The target is a 4Fe-4S binding protein from Clostridia, possibly a single domain of it.

Target sequence: MAFLIDSDKCIGCGACAFVCLFDVPVPTDENKLKYIIDIKNCLGCGQCEDVCPNNAIFPAPGHKRIAKVFIDQDKCIGCSICARVCVTKAPQGKVREPFTIDQSKCIQCGLCAAKCKHEAIIVEYLD

Starting nanobody, numbered sequentially along the chain: QVQLVESGGGLVQAGGSLRLSCAASGNLGHYSIWGWYRQTPGSQRELVATIFRVINVEAGNTNYVDSVKGRFTISGDNAKNTVYLQMSSLKPEDTAVYYCNLVDRDRYYGRRYHYWGQGTQVTVSS

The two are predicted to dock like this:
């Protein structure tokens, strides 16, 4: 479960779809009058809520937004996938050594955690 | 707290170019999403383009509505807290009031703030 769109407030602008790194928001019809979030693949980062100009997007009951993303140094093998996929280049390091995430560049989108095959990336959620 | 000032609008012939600017005053957080929207009388505001901006990162992820792809370019200048919309190959249907939108987010508390400019008129004559 992740985020939901209040169709009464949605103006169909598509901003949520444009910012989503996982292409989760889709139009409800061919005229793009409204958008809906397919929660199946949503990671709960909240980028769509941030960008929505009419406050139509909110967390599903019980869902909490990503607050922090960091790398467990004991689990990270240094494959560099996180650095290659990150849109802000927040992961830093050398191949075959543990990477770290520069928190000043991280936007808490969770993409690196979704791509890490060694489950070394820890996602903390807001209370 | 934050004020947005748009500039660069005006009257232009079809096929011409304009460059819109949106400057933010005040303190921004580490993460912001900037957007250009446009609106004609009697219609809802329509998204034109977005750009992510993070302090210490030059490039941001940009997105465009299909009707302006290849003609409009959004860019940013972190040193000036300014975002630009370069509009080329303008058409009469691009005539609208253009608004700058800024989402400024405090990454530690998860709070977000939306700001809107007052708008700048773009008129494209045939």
């Amino acid at each position: 479960m992740a985020f939901l769109i209040d169709s009464d407030k949605c103006i169909g602008c598509g901003a949520c779809a444009f910012v989503c790194l996982f292409d989760v928001p889709v139009p409800t019809d061919e005229n793009k009058l409204k958008y809906i979030i397919d929660i199946k693949n949503c990671l709960g980062c909240g980028q769509c809520e941030d960008v929505c100009p009419n406050n139509a997007i909110f967390p599903a009951p019980g869902h909490k937004r990503i607050a922090k993303v960091f790398i467990d140094q004991d689990k990270c093998i240094g494959c560099s996938i996180c650095a290659r996929v990150c849109v802000t280049k927040a992961p830093q390091g050398k191949v075959r050594e543990p990477f770290t995430i520069d928190q000043s560049k991280c936007i808490q989108c969770g993409l690196c955690a979704a791509k890490c095959k060694h489950e070394a990336i820890i996602v903390e959620y807001l209370d | 707290q934050v004020q947005l000032v748009e500039s660069g609008g005006g009257l232009v012939q079809a096929g011409g170019s304009l460059r819109l600017s949106c400057a933010a005053s005040g303190n921004l957080g580490h993460y912001s999403i900037w957007g250009w929207y446009r609106q004609t009388p009697g219609s809802q505001r329509e998204l034109v383009a977005t750009i992510f901006r993070v302090i210490n990162v030059e490039a941001g992820n940009t997105n465009y509505v299909d009707s302006v792809k290849g003609r409009f370019t959004i860019s940013g200048d972190n040193a000036k807290n300014t975002v630009y919309l370069q509009m080329s190959s303008l058409k009469p249907e691009d005539t609208a009031v253009y608004y700058c939108n800024l989402v400024d987010r405090d990454r530690y508390y998860g709070r977000r703030y939306h700001y809107w400019g007052q708008g700048t008129q773009v008129t494209v004559s045939s």

All structures and binding effects described here are computed estimates, and only experiment could confirm them.

Round 1 makes Ile33Val/Phe52Gly/Asn56Asp in CDR1 and CDR2 of the starting nanobody, which has no reliable placement on the target. Relative to this working design, the substitutions are predicted to weaken the association. The variant is no easier to place, so contacts cannot explain the loss.

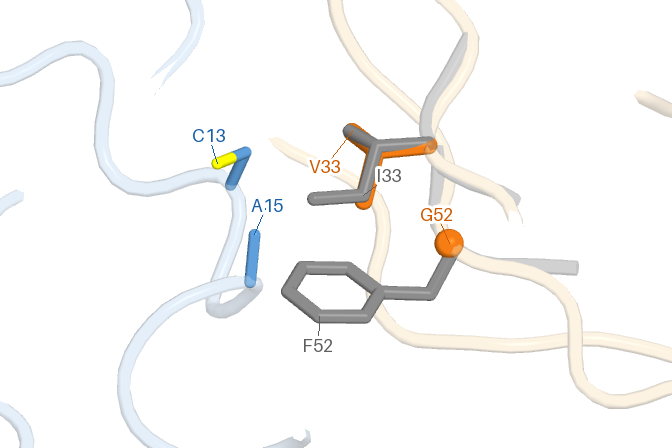
Ile33Val/Phe52Gly, with the old binder laid onto the new pose, showing old side chains in gray, new in orange and target Cys13 and Ala15 in blue. Dashes in these pictures mark polar contacts in a single prediction; a bond that most other predictions lack is treated as absent in the text.

Round 2 combines Ile33Leu in CDR1 with Arg105Lys/Arg112Glu in CDR3, all at positions without known partners. This variant is predicted to lose affinity. It reverses a charge in CDR3, but its binding mode is too uncertain to blame that change.

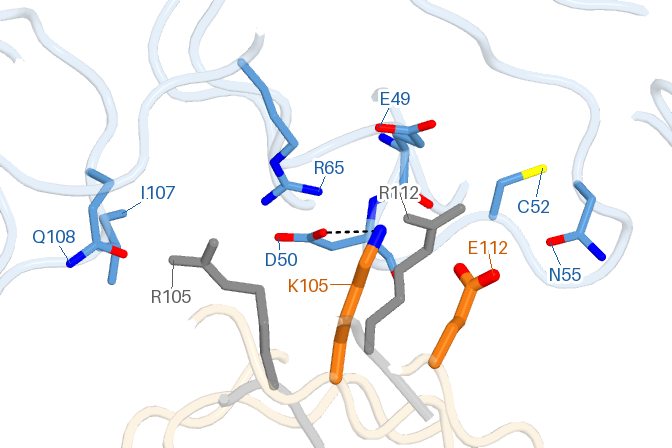
Arg105Lys/Arg112Glu with target Glu49, Asp50 and Arg65.

Round 3 tries Arg107Lys/His114Phe, two CDR3 positions whose contacts are likewise undefined. The modelled mutant should bind less avidly than the working design, and it too finds no dependable orientation.

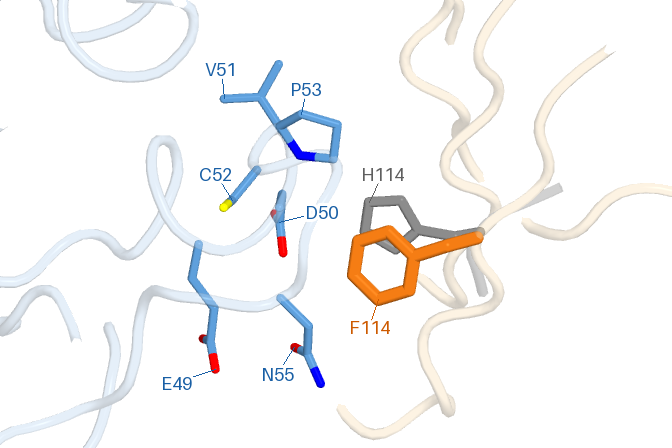
His114Phe with target Glu49 through Pro53, and Asn55.

Round 4 pairs Ile33Pro in CDR1 with Val103Leu in CDR3, replacing two branched hydrophobic residues. With these substitutions, computed affinity falls. Neither position has interpretable contacts before or after.

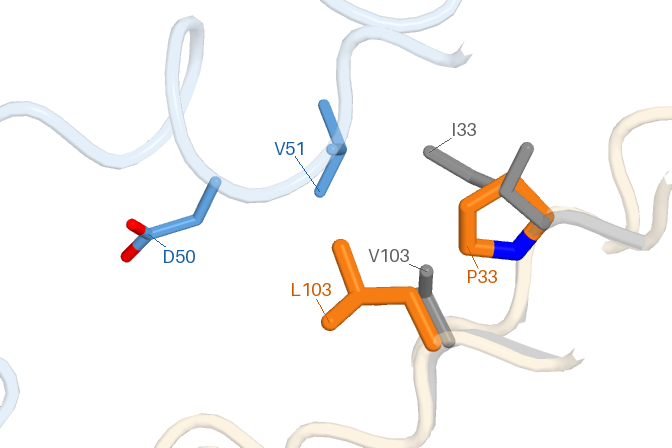
Ile33Pro/Val103Leu with target Asp50 and Val51, the old binder laid onto the new pose.

Round 5, Arg105Asn/Arg112Tyr, removes two positive charges from CDR3. When you put this pair into the binder, predicted affinity drops, and the complex remains unresolved.

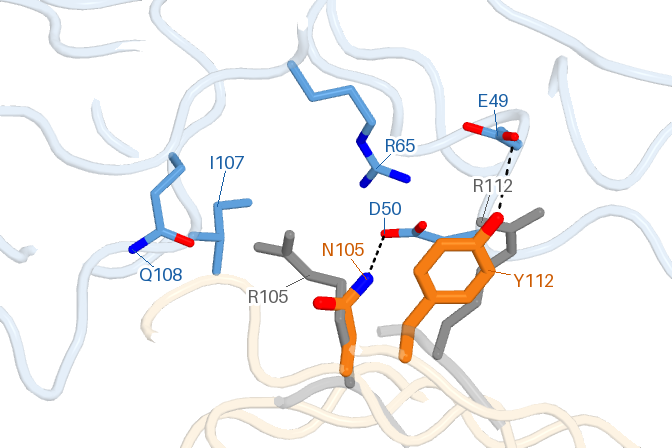
Arg105Asn/Arg112Tyr with target Glu49, Asp50, Arg65 and Gln108.

Round 6, Gly110Lys, gives a flexible CDR3 position a long, charged side chain. If it is introduced, the computed verdict is impaired binding. The loop may need glycine's freedom, although there is no trustworthy structure to support that idea.

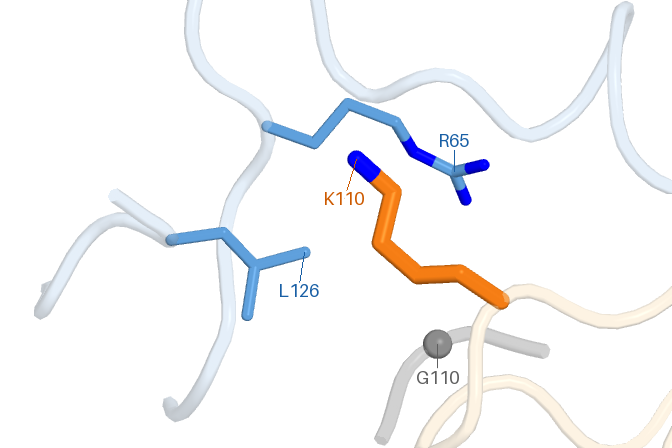
Gly110Lys with target Arg65 and Leu126.

Round 7, Asn56Arg/Arg112Gln, adds a positive charge to CDR2 and takes one from CDR3. The exchange is predicted to weaken the association, again without a defined interface. The starting sequence remains the working design.

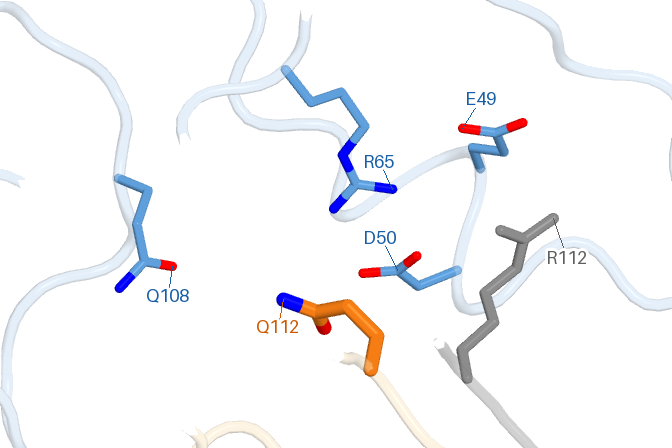
Arg112Gln with target Glu49, Asp50, Arg65 and Gln108.

Round 8 makes Thr50Leu in CDR2, replacing a small polar residue with no established partner. The variant gains greatly in predicted affinity and becomes the working design. The nanobody now takes a definite position, with Leu50 against Ala15 and Phe18 of a target helix. Leucine reaches farther than threonine and has no hydroxyl to bury, so it probably provides a hydrophobic anchor.

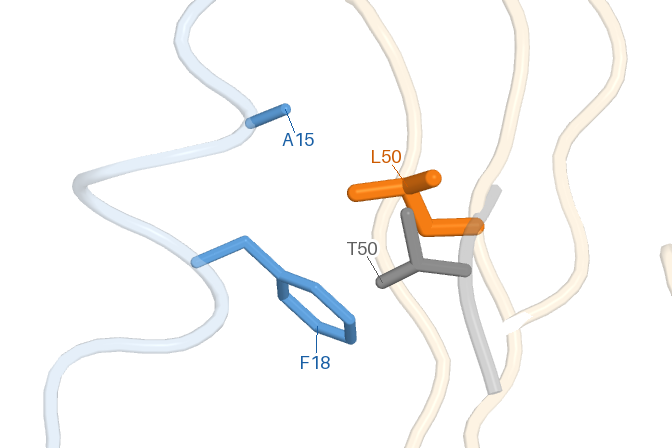
Thr50Leu with target Ala15 and Phe18.

Round 9 makes Leu50Glu/Tyr108Phe/Arg112Lys. Binder Leu50 rests on that helix, Tyr108 has no lasting contact, and Arg112 forms a salt bridge with target Asp50 and a hydrogen bond to the backbone of target Glu49. The modelled mutant should bind far less avidly than the working design. The defined binding mode disappears. A carboxylate on the hydrophobic patch is the likeliest cause, though the substitutions are not separated here.

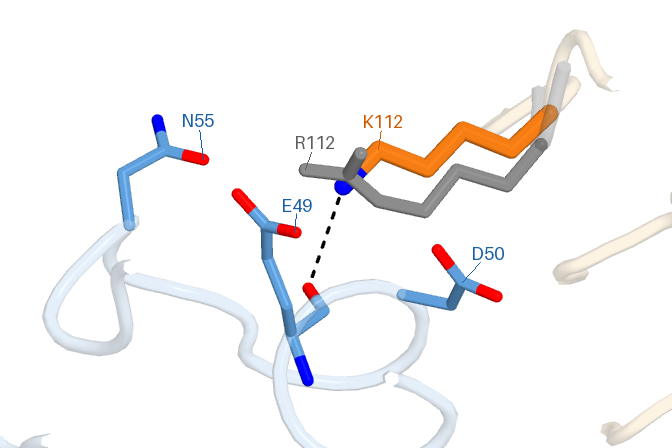
Arg112Lys with target Glu49, Asp50 and Asn55.

Round 10 makes Arg107Gln/Tyr109Met in CDR3. The arginine only grazes target Gln103, Ser104 and Cys106, and the tyrosine has no consistent partner. With this pair, predicted affinity stays about where it was, and the working design is kept. The glutamine still brushes the target, the methionine stays unengaged, and binder Arg112 loses its backbone hydrogen bond. Swapping such loosely involved side chains apparently costs little.

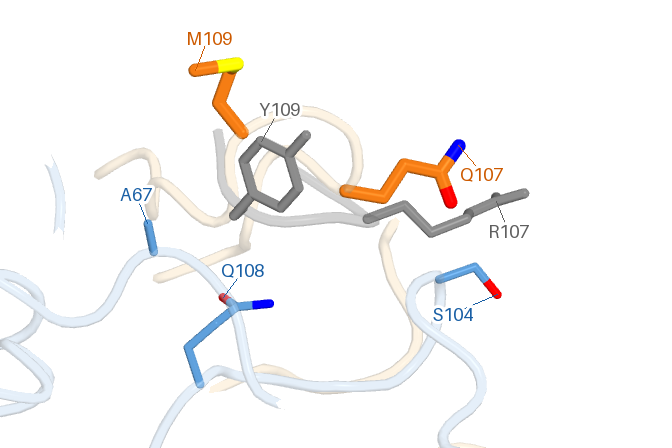
Arg107Gln/Tyr109Met with target Ala67, Ser104 and Gln108.

Round 11 makes Tyr31Glu/Phe52Tyr/Arg105Val, one substitution in each CDR. Binder Tyr31 lies on target Ile107, and Phe52 on target Phe18 and Val19. Binder Arg105 pairs with target Asp50, close to the like-charged Arg65, and hydrogen bonds to target Gln108 and the Ile107 backbone. When you put all three in, computed affinity falls.

Glu31 still touches target Ile107, Tyr52 keeps only target Val19, and Val105 merely leans on target Asp50. The nanobody shifts so that its Arg107 takes over the salt bridge, while its Leu50 leaves target Ala15. The shift suggests that this acidic site favors a cation, and that supplying one from elsewhere may cost packing.

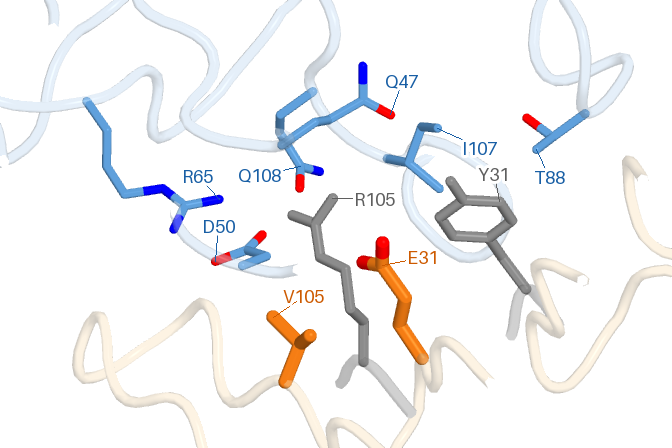
Tyr31Glu/Arg105Val with target Asp50, Arg65, Ile107 and Gln108.

Round 12, Leu50Phe, enlarges the residue that covers target Ala15 and Phe18. If it is introduced, the prediction is poorer binding. The ring reaches target Phe18 and Val19 but gives up Ala15. Hydrophobicity alone seems insufficient, and leucine's shape probably fits better.

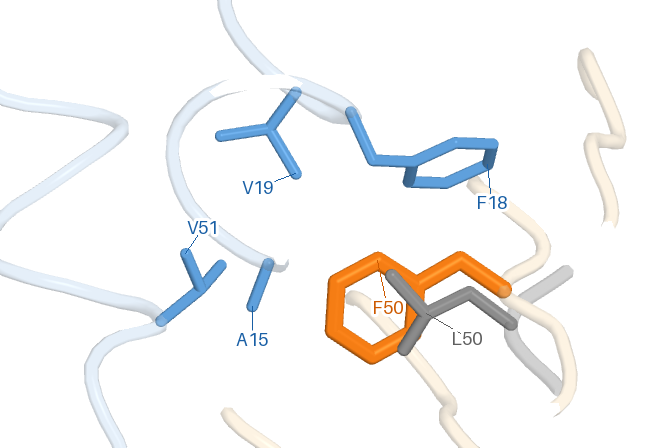
Leu50Phe with target Ala15, Phe18, Val19 and Val51.

Round 13 makes Gly29His/Phe52Arg/His114Arg. Binder Gly29 has no regular contact, Phe52 sits on target Phe18 and Val19, and His114 hydrogen bonds to the backbone of target Asp50. Relative to the working design, the trio is predicted to strengthen the association, and it is carried forward.

His29 remains unengaged. Arg52 lies against target Phe18 and hydrogen bonds to its backbone, while Arg114 bonds to target Asn55 and the Glu49 backbone. Elsewhere, binder Arg107 gains a bond to the backbone of target Ser104, and Arg112 loses its bond to that of Glu49. Arginine's reach and hydrogen-bond donors plausibly suit these exposed carbonyls, but no single substitution can be credited.

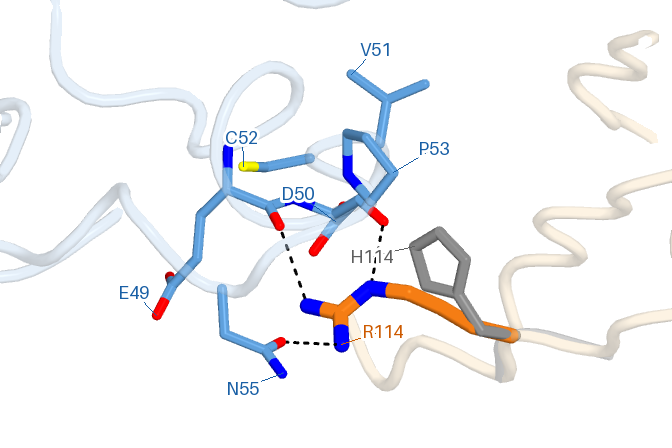
His114Arg with target Glu49, Asp50 and Asn55.

Round 14, Leu50Pro/Arg52Gln/Arg114Gln, replaces the leucine on target Ala15 and Phe18 along with both newly hydrogen-bonded arginines. The variant loses predicted affinity. Pro50 retains only target Phe18, Gln52 turns to target Gln47, and Gln114 bonds to the backbone of target Cys52. Binder Arg112 also loses a salt bridge to target Glu49. New hydrogen bonds apparently fail to offset the reduced packing and positive charge.

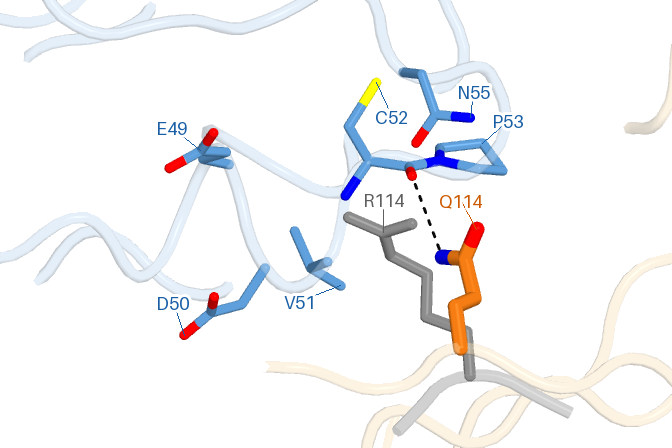
Arg114Gln with target Glu49, Cys52 and Asn55.

Round 15 makes Tyr109Pro/Arg112Lys in CDR3. The tyrosine has no stable partner, while the arginine bridges to target Glu49 and Asp50 near Arg65. The modelled mutant should bind more avidly, and it becomes the working design. Pro109 nestles against target Ala67 and Gln108, and Lys112 keeps the Asp50 salt bridge. Binder His30 and Tyr31 now engage target Thr88, and binder Asp66 pairs with target Lys32, although binder Val103 and Arg107 give up some contact. Proline may stiffen the loop in a shape that seats the whole nanobody better.

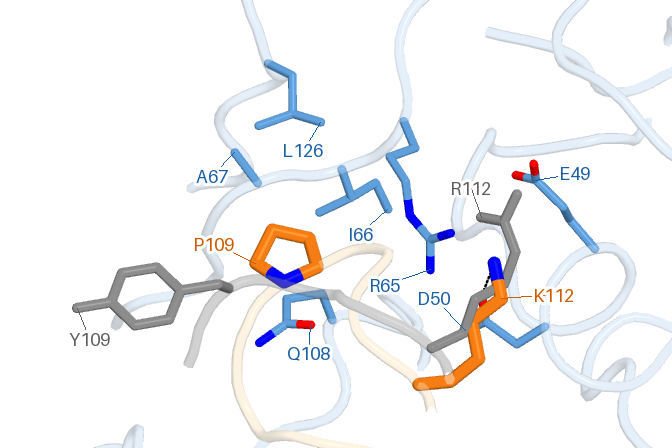
Tyr109Pro/Arg112Lys with target Asp50, Arg65, Ala67 and Gln108.

Round 16, Pro109Tyr, reverses only the substitution that touches target Ala67 and Gln108. With tyrosine restored, computed affinity falls. The ring just skims target Leu126, binder His30 loses its hydrogen bond to target Thr88, and binder Arg52 leaves target Phe18. This isolates a contribution from proline, probably through both local packing and loop shape.

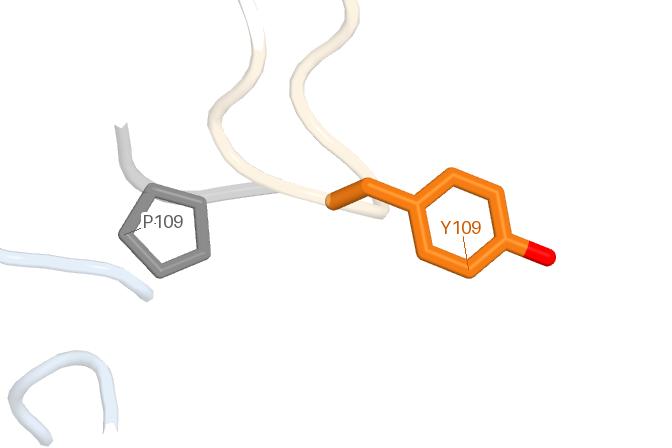
Pro109Tyr, with the old binder laid onto the new pose and no target residue near enough to draw.

Round 17, Val54Tyr, alters a CDR2 residue that rests on target Thr88. When you put in the tyrosine, predicted affinity declines. It still touches that threonine, but binder His30 and Tyr31 lose their hold there, and binder Ile33 leaves target Val19. Despite new packing elsewhere, the larger ring seems to crowd CDR1 away.

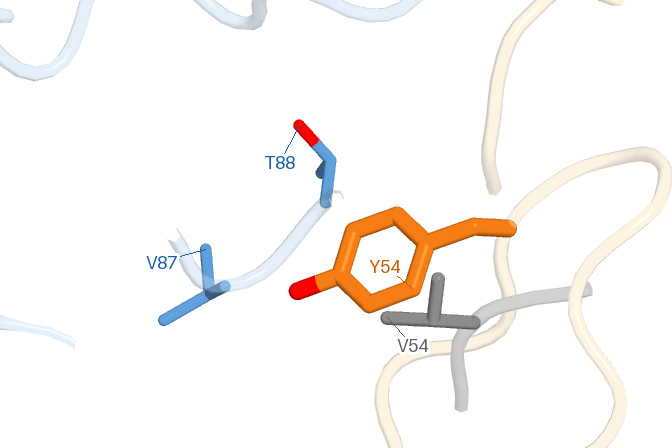
Val54Tyr with target Val87 and Thr88.

Round 18, Tyr108Lys, replaces a CDR3 residue in only glancing contact with target Gln108. If it is introduced, the computed verdict is weaker binding. The lysine finds no steady partner, and CDR1 again loses contacts with target Thr88 and Val19, while binder Leu47 gains target Ala15 and Phe18. Local contacts do not explain the loss; the tyrosine may help support the loops.

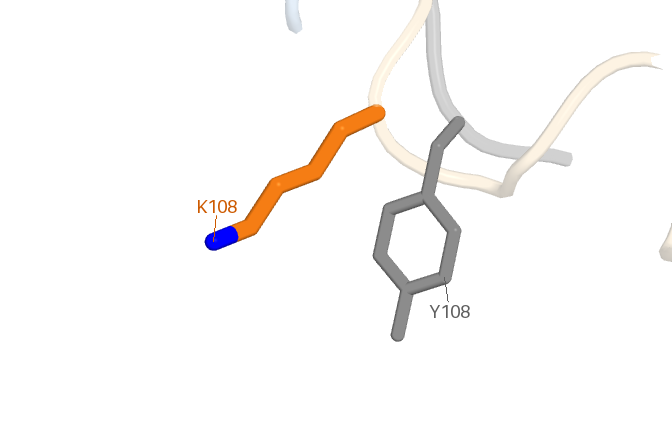
Tyr108Lys, with no target residue near enough to draw.

The best design is that of round 15, carrying Gly29His/Thr50Leu/Phe52Arg/Tyr109Pro/Arg112Lys/His114Arg. Its predicted binding is far better than that of the start, and its interface is modelled with moderate confidence.

Final sequence: QVQLVESGGGLVQAGGSLRLSCAASGNLHHYSIWGWYRQTPGSQRELVALIRRVINVEAGNTNYVDSVKGRFTISGDNAKNTVYLQMSSLKPEDTAVYYCNLVDRDRYPGRKYRYWGQGTQVTVSS

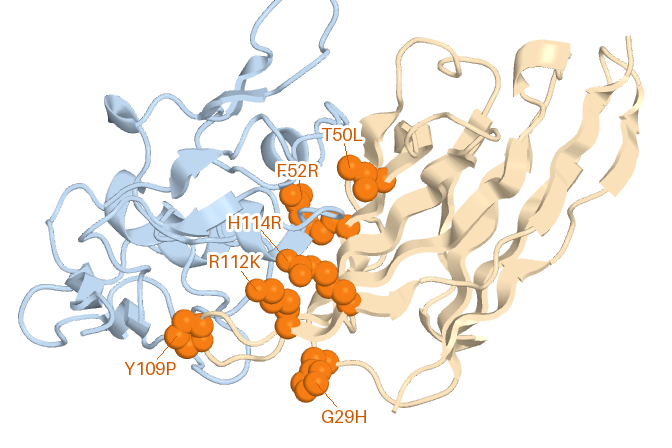
The final complex, with the target pale blue, the binder pale orange and side chains that differ from the start as orange spheres.

The predictions favor, above all, a medium-sized aliphatic side chain at binder position 50, where leucine covers target Ala15 and Phe18. Binder Ile33 and Val103 extend this nonpolar contact to target Val19 and Val51, while framework Tyr37, Leu47 and Trp116 cover target Cys13 and Pro53. Around the anchor, the models favor long, basic side chains, though these were tested only in combinations: binder Arg105 and Lys112 at target Asp50, and binder Arg52 and Arg114 at exposed target backbone. They also favor a compact proline at binder 109 against target Ala67 and Gln108, and a small valine at binder 54 that leaves His30 and Tyr31 room on target Thr88.

The predictions argue against polar, charged or aromatic residues at binder position 50, tyrosine at 54 or 109, and stripping positive charge from the side facing target Glu49 and Asp50. They also favor keeping binder Tyr108, since even a residue that scarcely meets the target may help hold its neighbors in place.